Designing a minibinder against ribonuclease VapC

A phenylalanine stands out from a helix of ribonuclease VapC from Nocardioides, offering an aromatic ring for a partner to pack against. This protein is our target, and we approach it with a helical minibinder of 70 residues.

Target sequence: MYTAYVDSSLLVKVMLEEVESAAVREWVSGNIVLVSSRLLEAEMRRVAARSGIPQADASEALSYVNLVDVPPSAYFGAGIHPDPDLRTLDALHVTVATMIGVDAIATYDVKMAATANAVGLAVITPS

Starting binder: SMTREEKERQEAKEAALIIIKFLFKGYGAEALSAAIRDQLENGSLPLEEAENFLAALEQVSKEHDAEQRQ

Every structure here is computed, and every verdict on binding is read from those models rather than measured. Each candidate is built on, and compared with, the best design so far, which we call the incumbent.

Q: I18, in the binder's first helix, only grazes target T98 and M99. If the starting design acquires I18→Y, which way does predicted binding move?

A: Sharply downward, most likely. The candidate finds no convincing placement on the target, perhaps because an aromatic ring is too bulky for this edge of the interface.

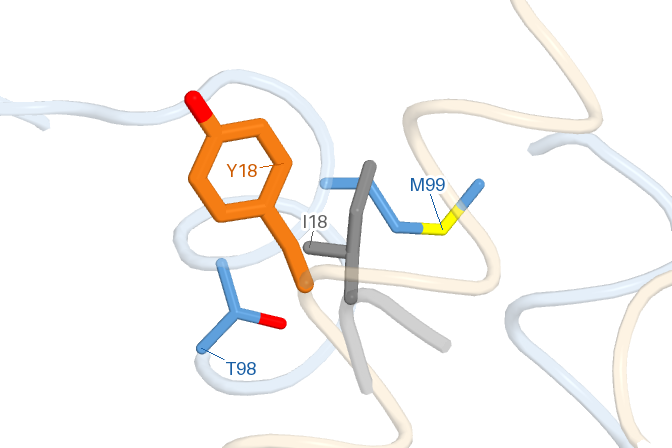
I18→Y beside target T98 and M99, with the old side chain gray, the new one orange and target residues blue. Here and below, any dashes link polar atoms that lie close in one sampled model; only those that persist from model to model count as bonds in the text.

Q: At that same light contact, will I18→R let the binder engage the target more strongly?

A: No, less strongly, the prediction says. The bound arrangement is again uncertain. A compact hydrophobic residue may suit this spot better than either a ring or a long charged chain.

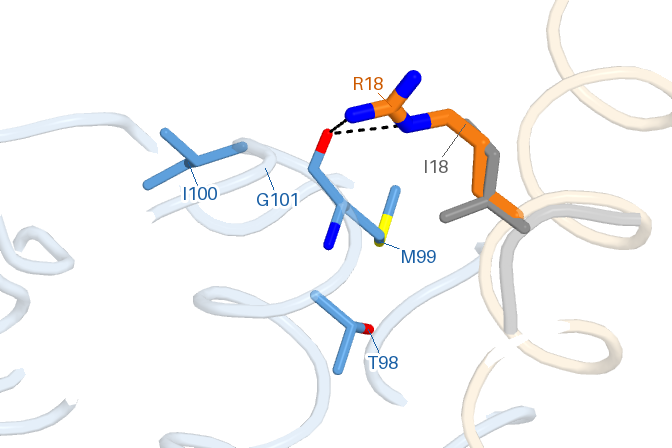
I18→R near target T98, M99, I100 and G101.

Q: Binder F22, also in the first helix, rests against target T98, V119 and L121. Does F22→R weaken the interaction?

A: No, the modelled interaction tightens greatly, and this candidate becomes the incumbent. R22 keeps that packing and adds hydrogen bonds to the backbone of target V119 and G120. Binder Y27 also gains a hydrogen bond to target H81, while binder K25 leaves target V119. Arginine probably does two jobs: its hydrocarbon stem covers the nonpolar patch, and its tip donates hydrogen bonds to carbonyls exposed where a target helix ends.

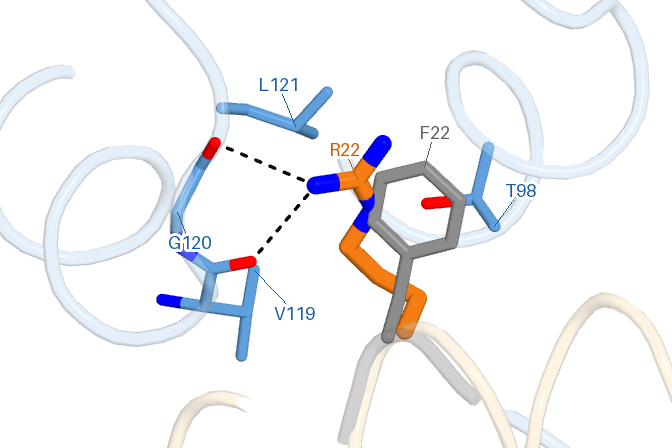
F22→R with target T98, V119, G120 and L121.

Q: With R22 both packing and bonding around target V119, is the design a worse binder after R22→Y?

A: Yes, it is predicted to bind worse. Tyrosine retains the packing but drops the backbone hydrogen bonds. Among other shifts, binder Y27 loses its bond to target H81, and binder G26 gains a backbone bond to target A118. Both aromatic residues trail arginine, which suggests that covering this patch is only part of the job.

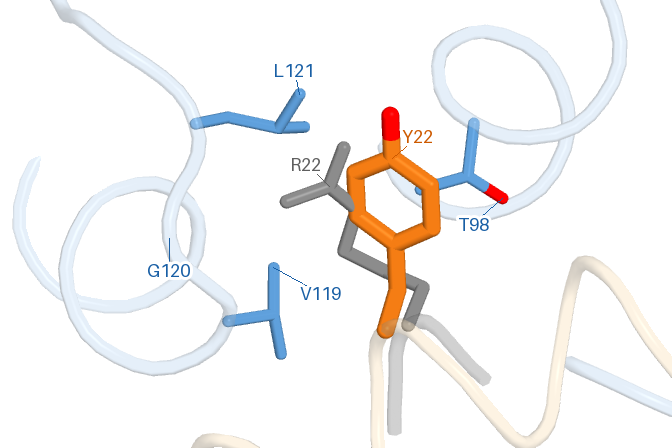
R22→Y among target T98, V119, G120 and L121.

Q: Binder Y27 bonds to target H81 and lies against H81, P82, D83 and V119. Binder Q39, in the second helix, touches target G79 and I80. Consider Y27→N with Q39→L. Does the pair raise, lower or preserve binding?

A: It lowers predicted binding severely, leaving no reliable complex. Asparagine may be too small to cover the target loop, or leucine may fit poorly where a polar amide sits. We cannot separate the two effects.

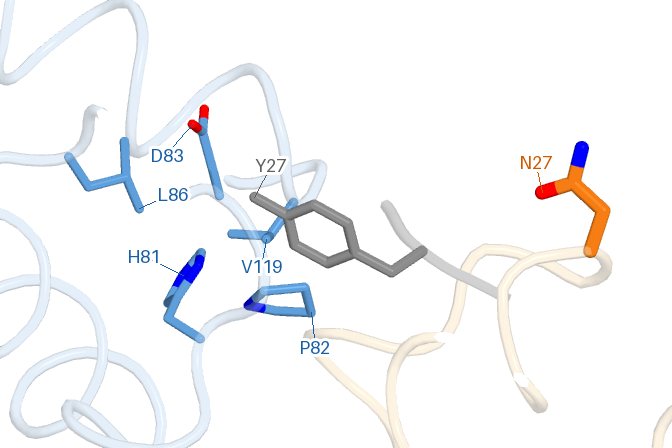
Y27→N, overlaid on the incumbent's pose, near target H81, P82 and D83.

Q: In the incumbent, binder I18 now packs against target T98. Is I18→Y likely to gain or lose affinity in this setting?

A: It is predicted to lose a great deal, again without a settled binding mode. Having R22 nearby apparently does nothing to make room for the ring.

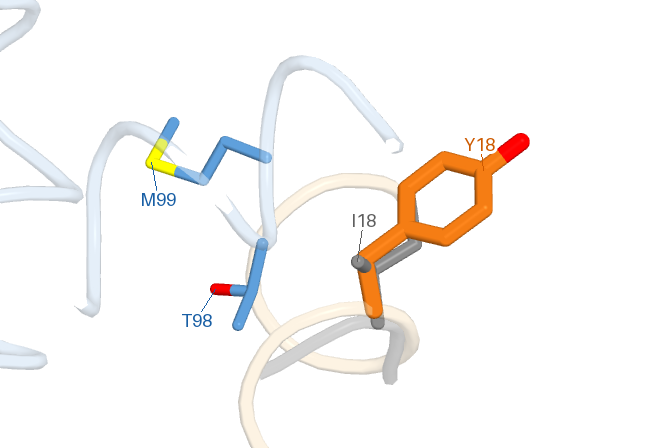
I18→Y next to target T98 and M99.

Q: Binder I19 nestles among target S73, G77, T95 and M99. Suppose the incumbent acquires I19→M. Where does binding go?

A: Far downward, by the prediction, and no trustworthy pose emerges. Methionine is hydrophobic too, so shape is the likelier issue: this niche between target helices seems to prefer a shorter, branched side chain.

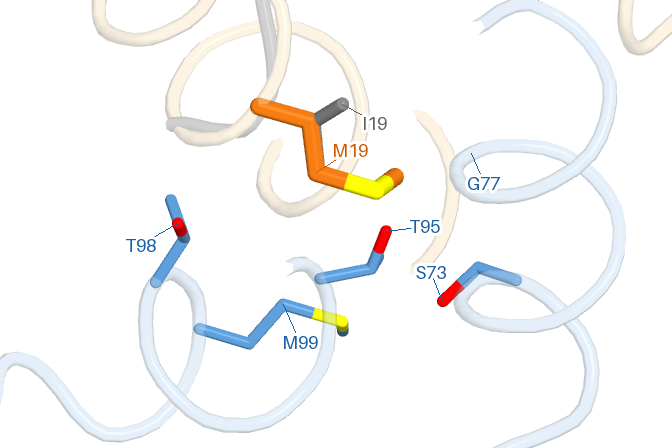
I19→M amid target S73, G77, T95 and M99.

Q: P46, in a binder loop, leans on target F76. Will P46→T let the binder engage more strongly?

A: No, about as strongly in the model, so the incumbent stays. T46 makes no lasting target contact, and binder Y27 loses touch with target H81. The proline's contact appears dispensable.

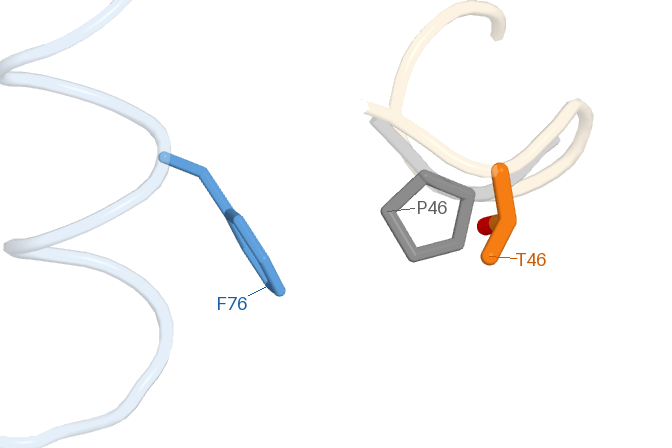
P46→T beside target F76.

Q: Binder A31, in the second helix, touches target P82, and binder L45, in the loop, touches target F76. Do A31→R and L45→I together weaken the interaction?

A: No, the computed interaction is essentially unaffected, and neither substitution is kept. R31 still meets target P82, while I45 slips off target F76 and binder Y27 off target D83. These positions may be tolerant, though opposing effects could also cancel.

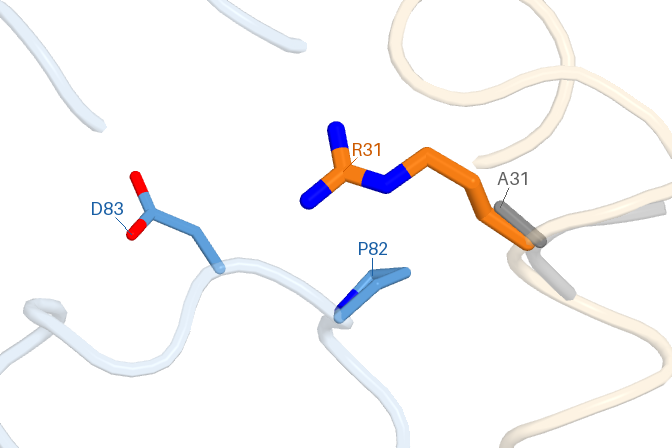
A31→R near target P82 and D83.

Q: Binder I36, in the second helix, presses on target I80. Is the design a worse binder than the incumbent after I36→V?

A: Yes, it is expected to bind far worse, and its position on the target becomes doubtful. Valine is just one carbon smaller, so close packing against target I80 may depend on isoleucine's full reach.

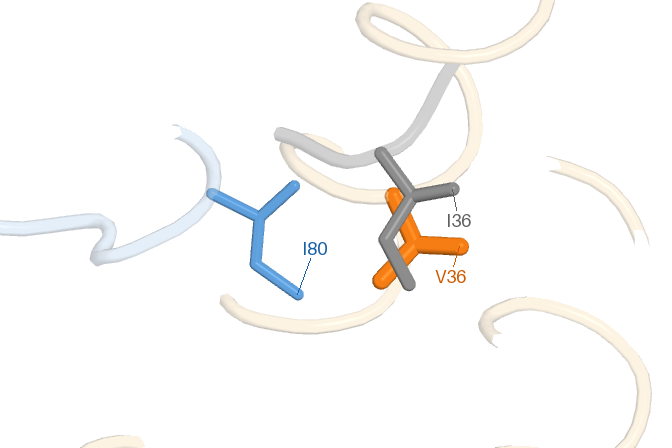
I36→V, superimposed on the incumbent's pose, beside target I80.

Q: Binder R22 bonds to the backbone of target V119 and G120, and binder E49, in the third helix, lies against target F76. Consider R22→Y with E49→F. Is binding raised, lowered or preserved?

A: Greatly lowered, in the prediction. F49 reaches target P72, S73 and F76, and more of the binder gathers around F76. However, Y22 lacks the backbone bonds, and binder I19 loses target G77. Since R22→Y alone costs less, F49 seems to add harm here despite its extra contacts, possibly by shifting how the binder sits.

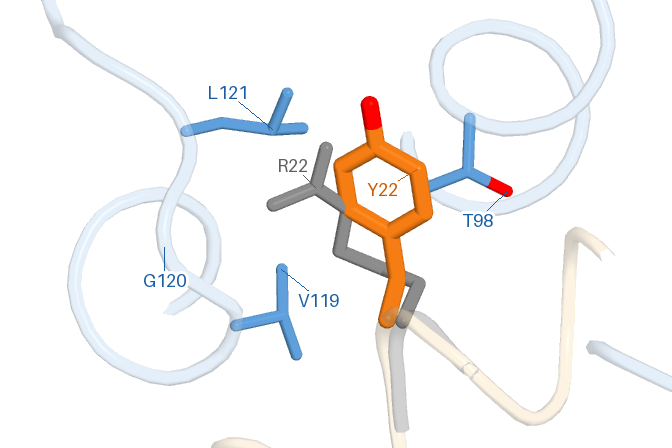
R22→Y alongside target T98, V119, G120 and L121.

Q: Binder Y27 covers the target loop from H81 to D83, and binder P46 meets target F76. Is a candidate with Y27→M and P46→R likely to gain or lose affinity?

A: A large loss is predicted, with no dependable complex to inspect. Position 46 tolerates threonine, which casts suspicion on the missing ring at 27, but arginine could bring trouble of its own.

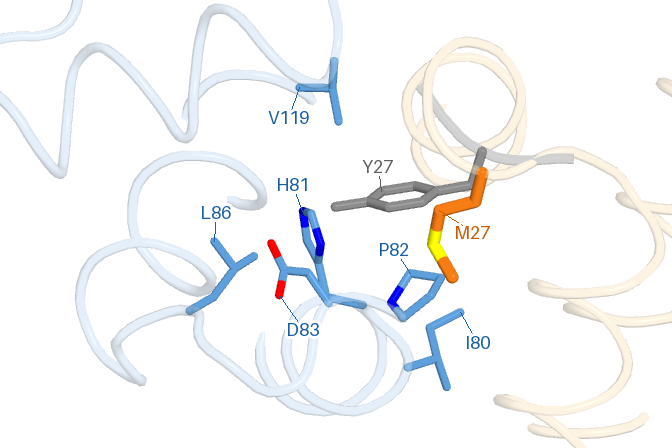
Y27→M, laid onto the incumbent's pose, near target H81, P82 and D83.

Q: Take binder Y27 on that same loop, and binder E49 on target F76. If the incumbent acquires Y27→W and E49→Q, which way does binding move?

A: Upward, the prediction says, and both substitutions pass into the new incumbent. W27 covers target H81, P82 and D83 without tyrosine's hydrogen bond, while Q49 stays on target F76. Some packing disappears, including binder L23 on target I80. A broader ring may suit the loop, or a neutral amide may sit better than a charge beside F76. Neither substitution can claim the credit alone.

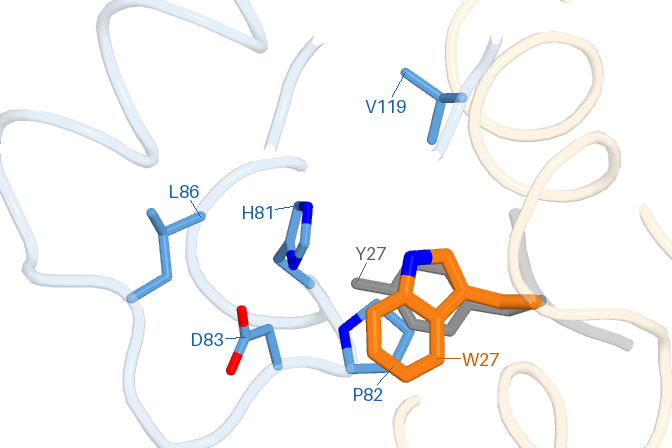
Y27→W with target H81, P82, D83, L86 and V119.

Q: Binder A34, in the second helix, has no regular contact with the target. Will A34→K let the binder engage more strongly?

A: Yes, more strongly as modelled, and this candidate takes over as incumbent. K34 makes no consistent contact either, although binder L23 now reaches target P82. The contacts do not clearly explain the gain.

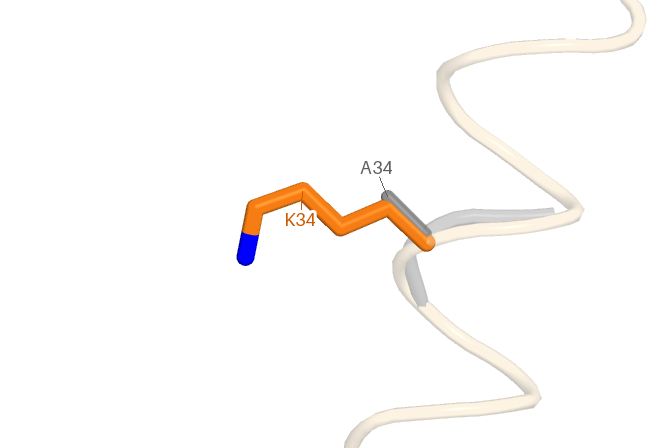
A34→K, with no target residue close enough to be drawn.

Q: Next door, binder A35 just brushes target I80 and P82. Does A35→F weaken the interaction?

A: Yes, the predicted interaction weakens drastically, and the binder cannot be placed with confidence. Alanine probably fits a narrow gap that a phenyl ring would force open.

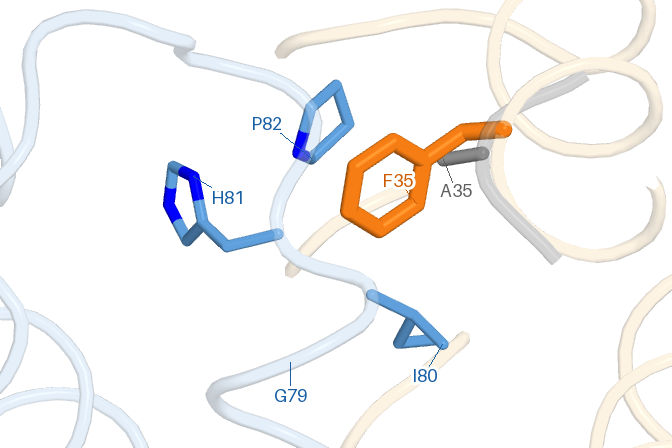
A35→F, overlaid on the incumbent's pose, beside target G79, I80, H81 and P82.

Q: Binder I19 sits against target G77, T95 and M99, and binder L45 against target F76. Is the design a worse binder after I19→W and L45→S?

A: Yes, far worse by computation, with no well-defined bound arrangement. Tryptophan plausibly overfills a niche where even methionine fares badly, though serine also removes hydrophobic surface near target F76.

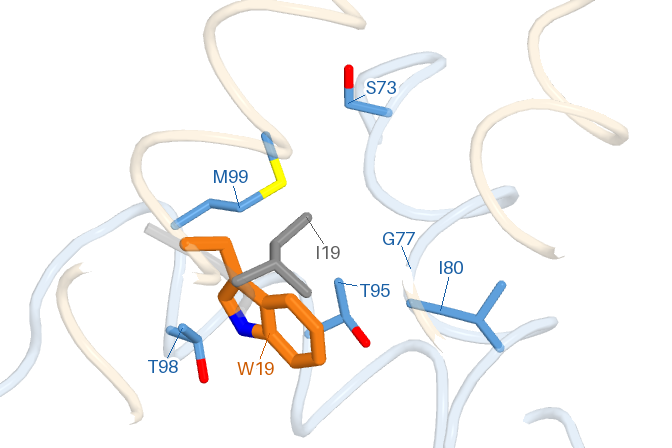
I19→W, superimposed on the incumbent's pose, among target G77, I80, T95 and M99.

The best design overall carries F22→R, Y27→W, A34→K and E49→Q. It is predicted to bind far better than the starting design, with a confidently modelled interface.

Final binder: SMTREEKERQEAKEAALIIIKRLFKGWGAEALSKAIRDQLENGSLPLEQAENFLAALEQVSKEHDAEQRQ

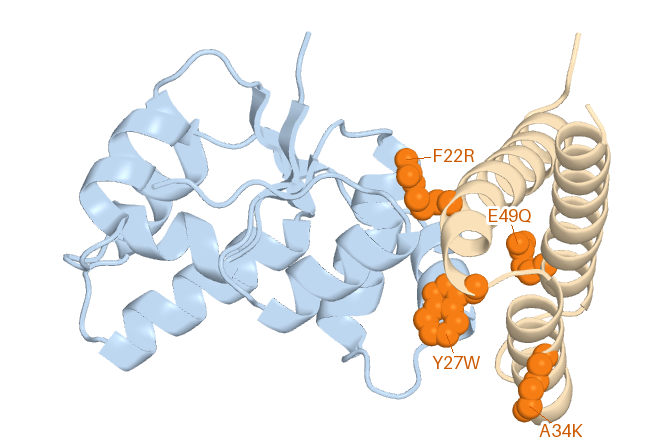
The whole final complex, with the target pale blue, the binder pale orange and the side chains that differ from the start as orange spheres.

So what does this target want from a binder? The predictions favor arginine at binder position 22, where it can lie across target T98, V119 and L121 while bonding to the backbone of V119 and G120. They favor a large aromatic residue at binder position 27, over the target loop from H81 to D83, with tryptophan doing best in the company of glutamine at 49. They also favor isoleucine at binder positions 18, 19 and 36, fitted respectively to target T98, the niche by G77, T95 and M99, and I80.

Around target F76, the best model keeps binder L45, P46, Q49 and F53, though the loop positions accept some change. Binder Q39 bonds to the backbone of target G79, and lysine at binder position 34 helps for reasons that remain unclear.

The predictions argue against bulk at binder positions 18 and 35, reshaping 19, shortening 36, or trading the arginine at 22 for a ring. Removing the ring at 27 or adding one at 49 also looks risky, although that evidence comes only from paired substitutions.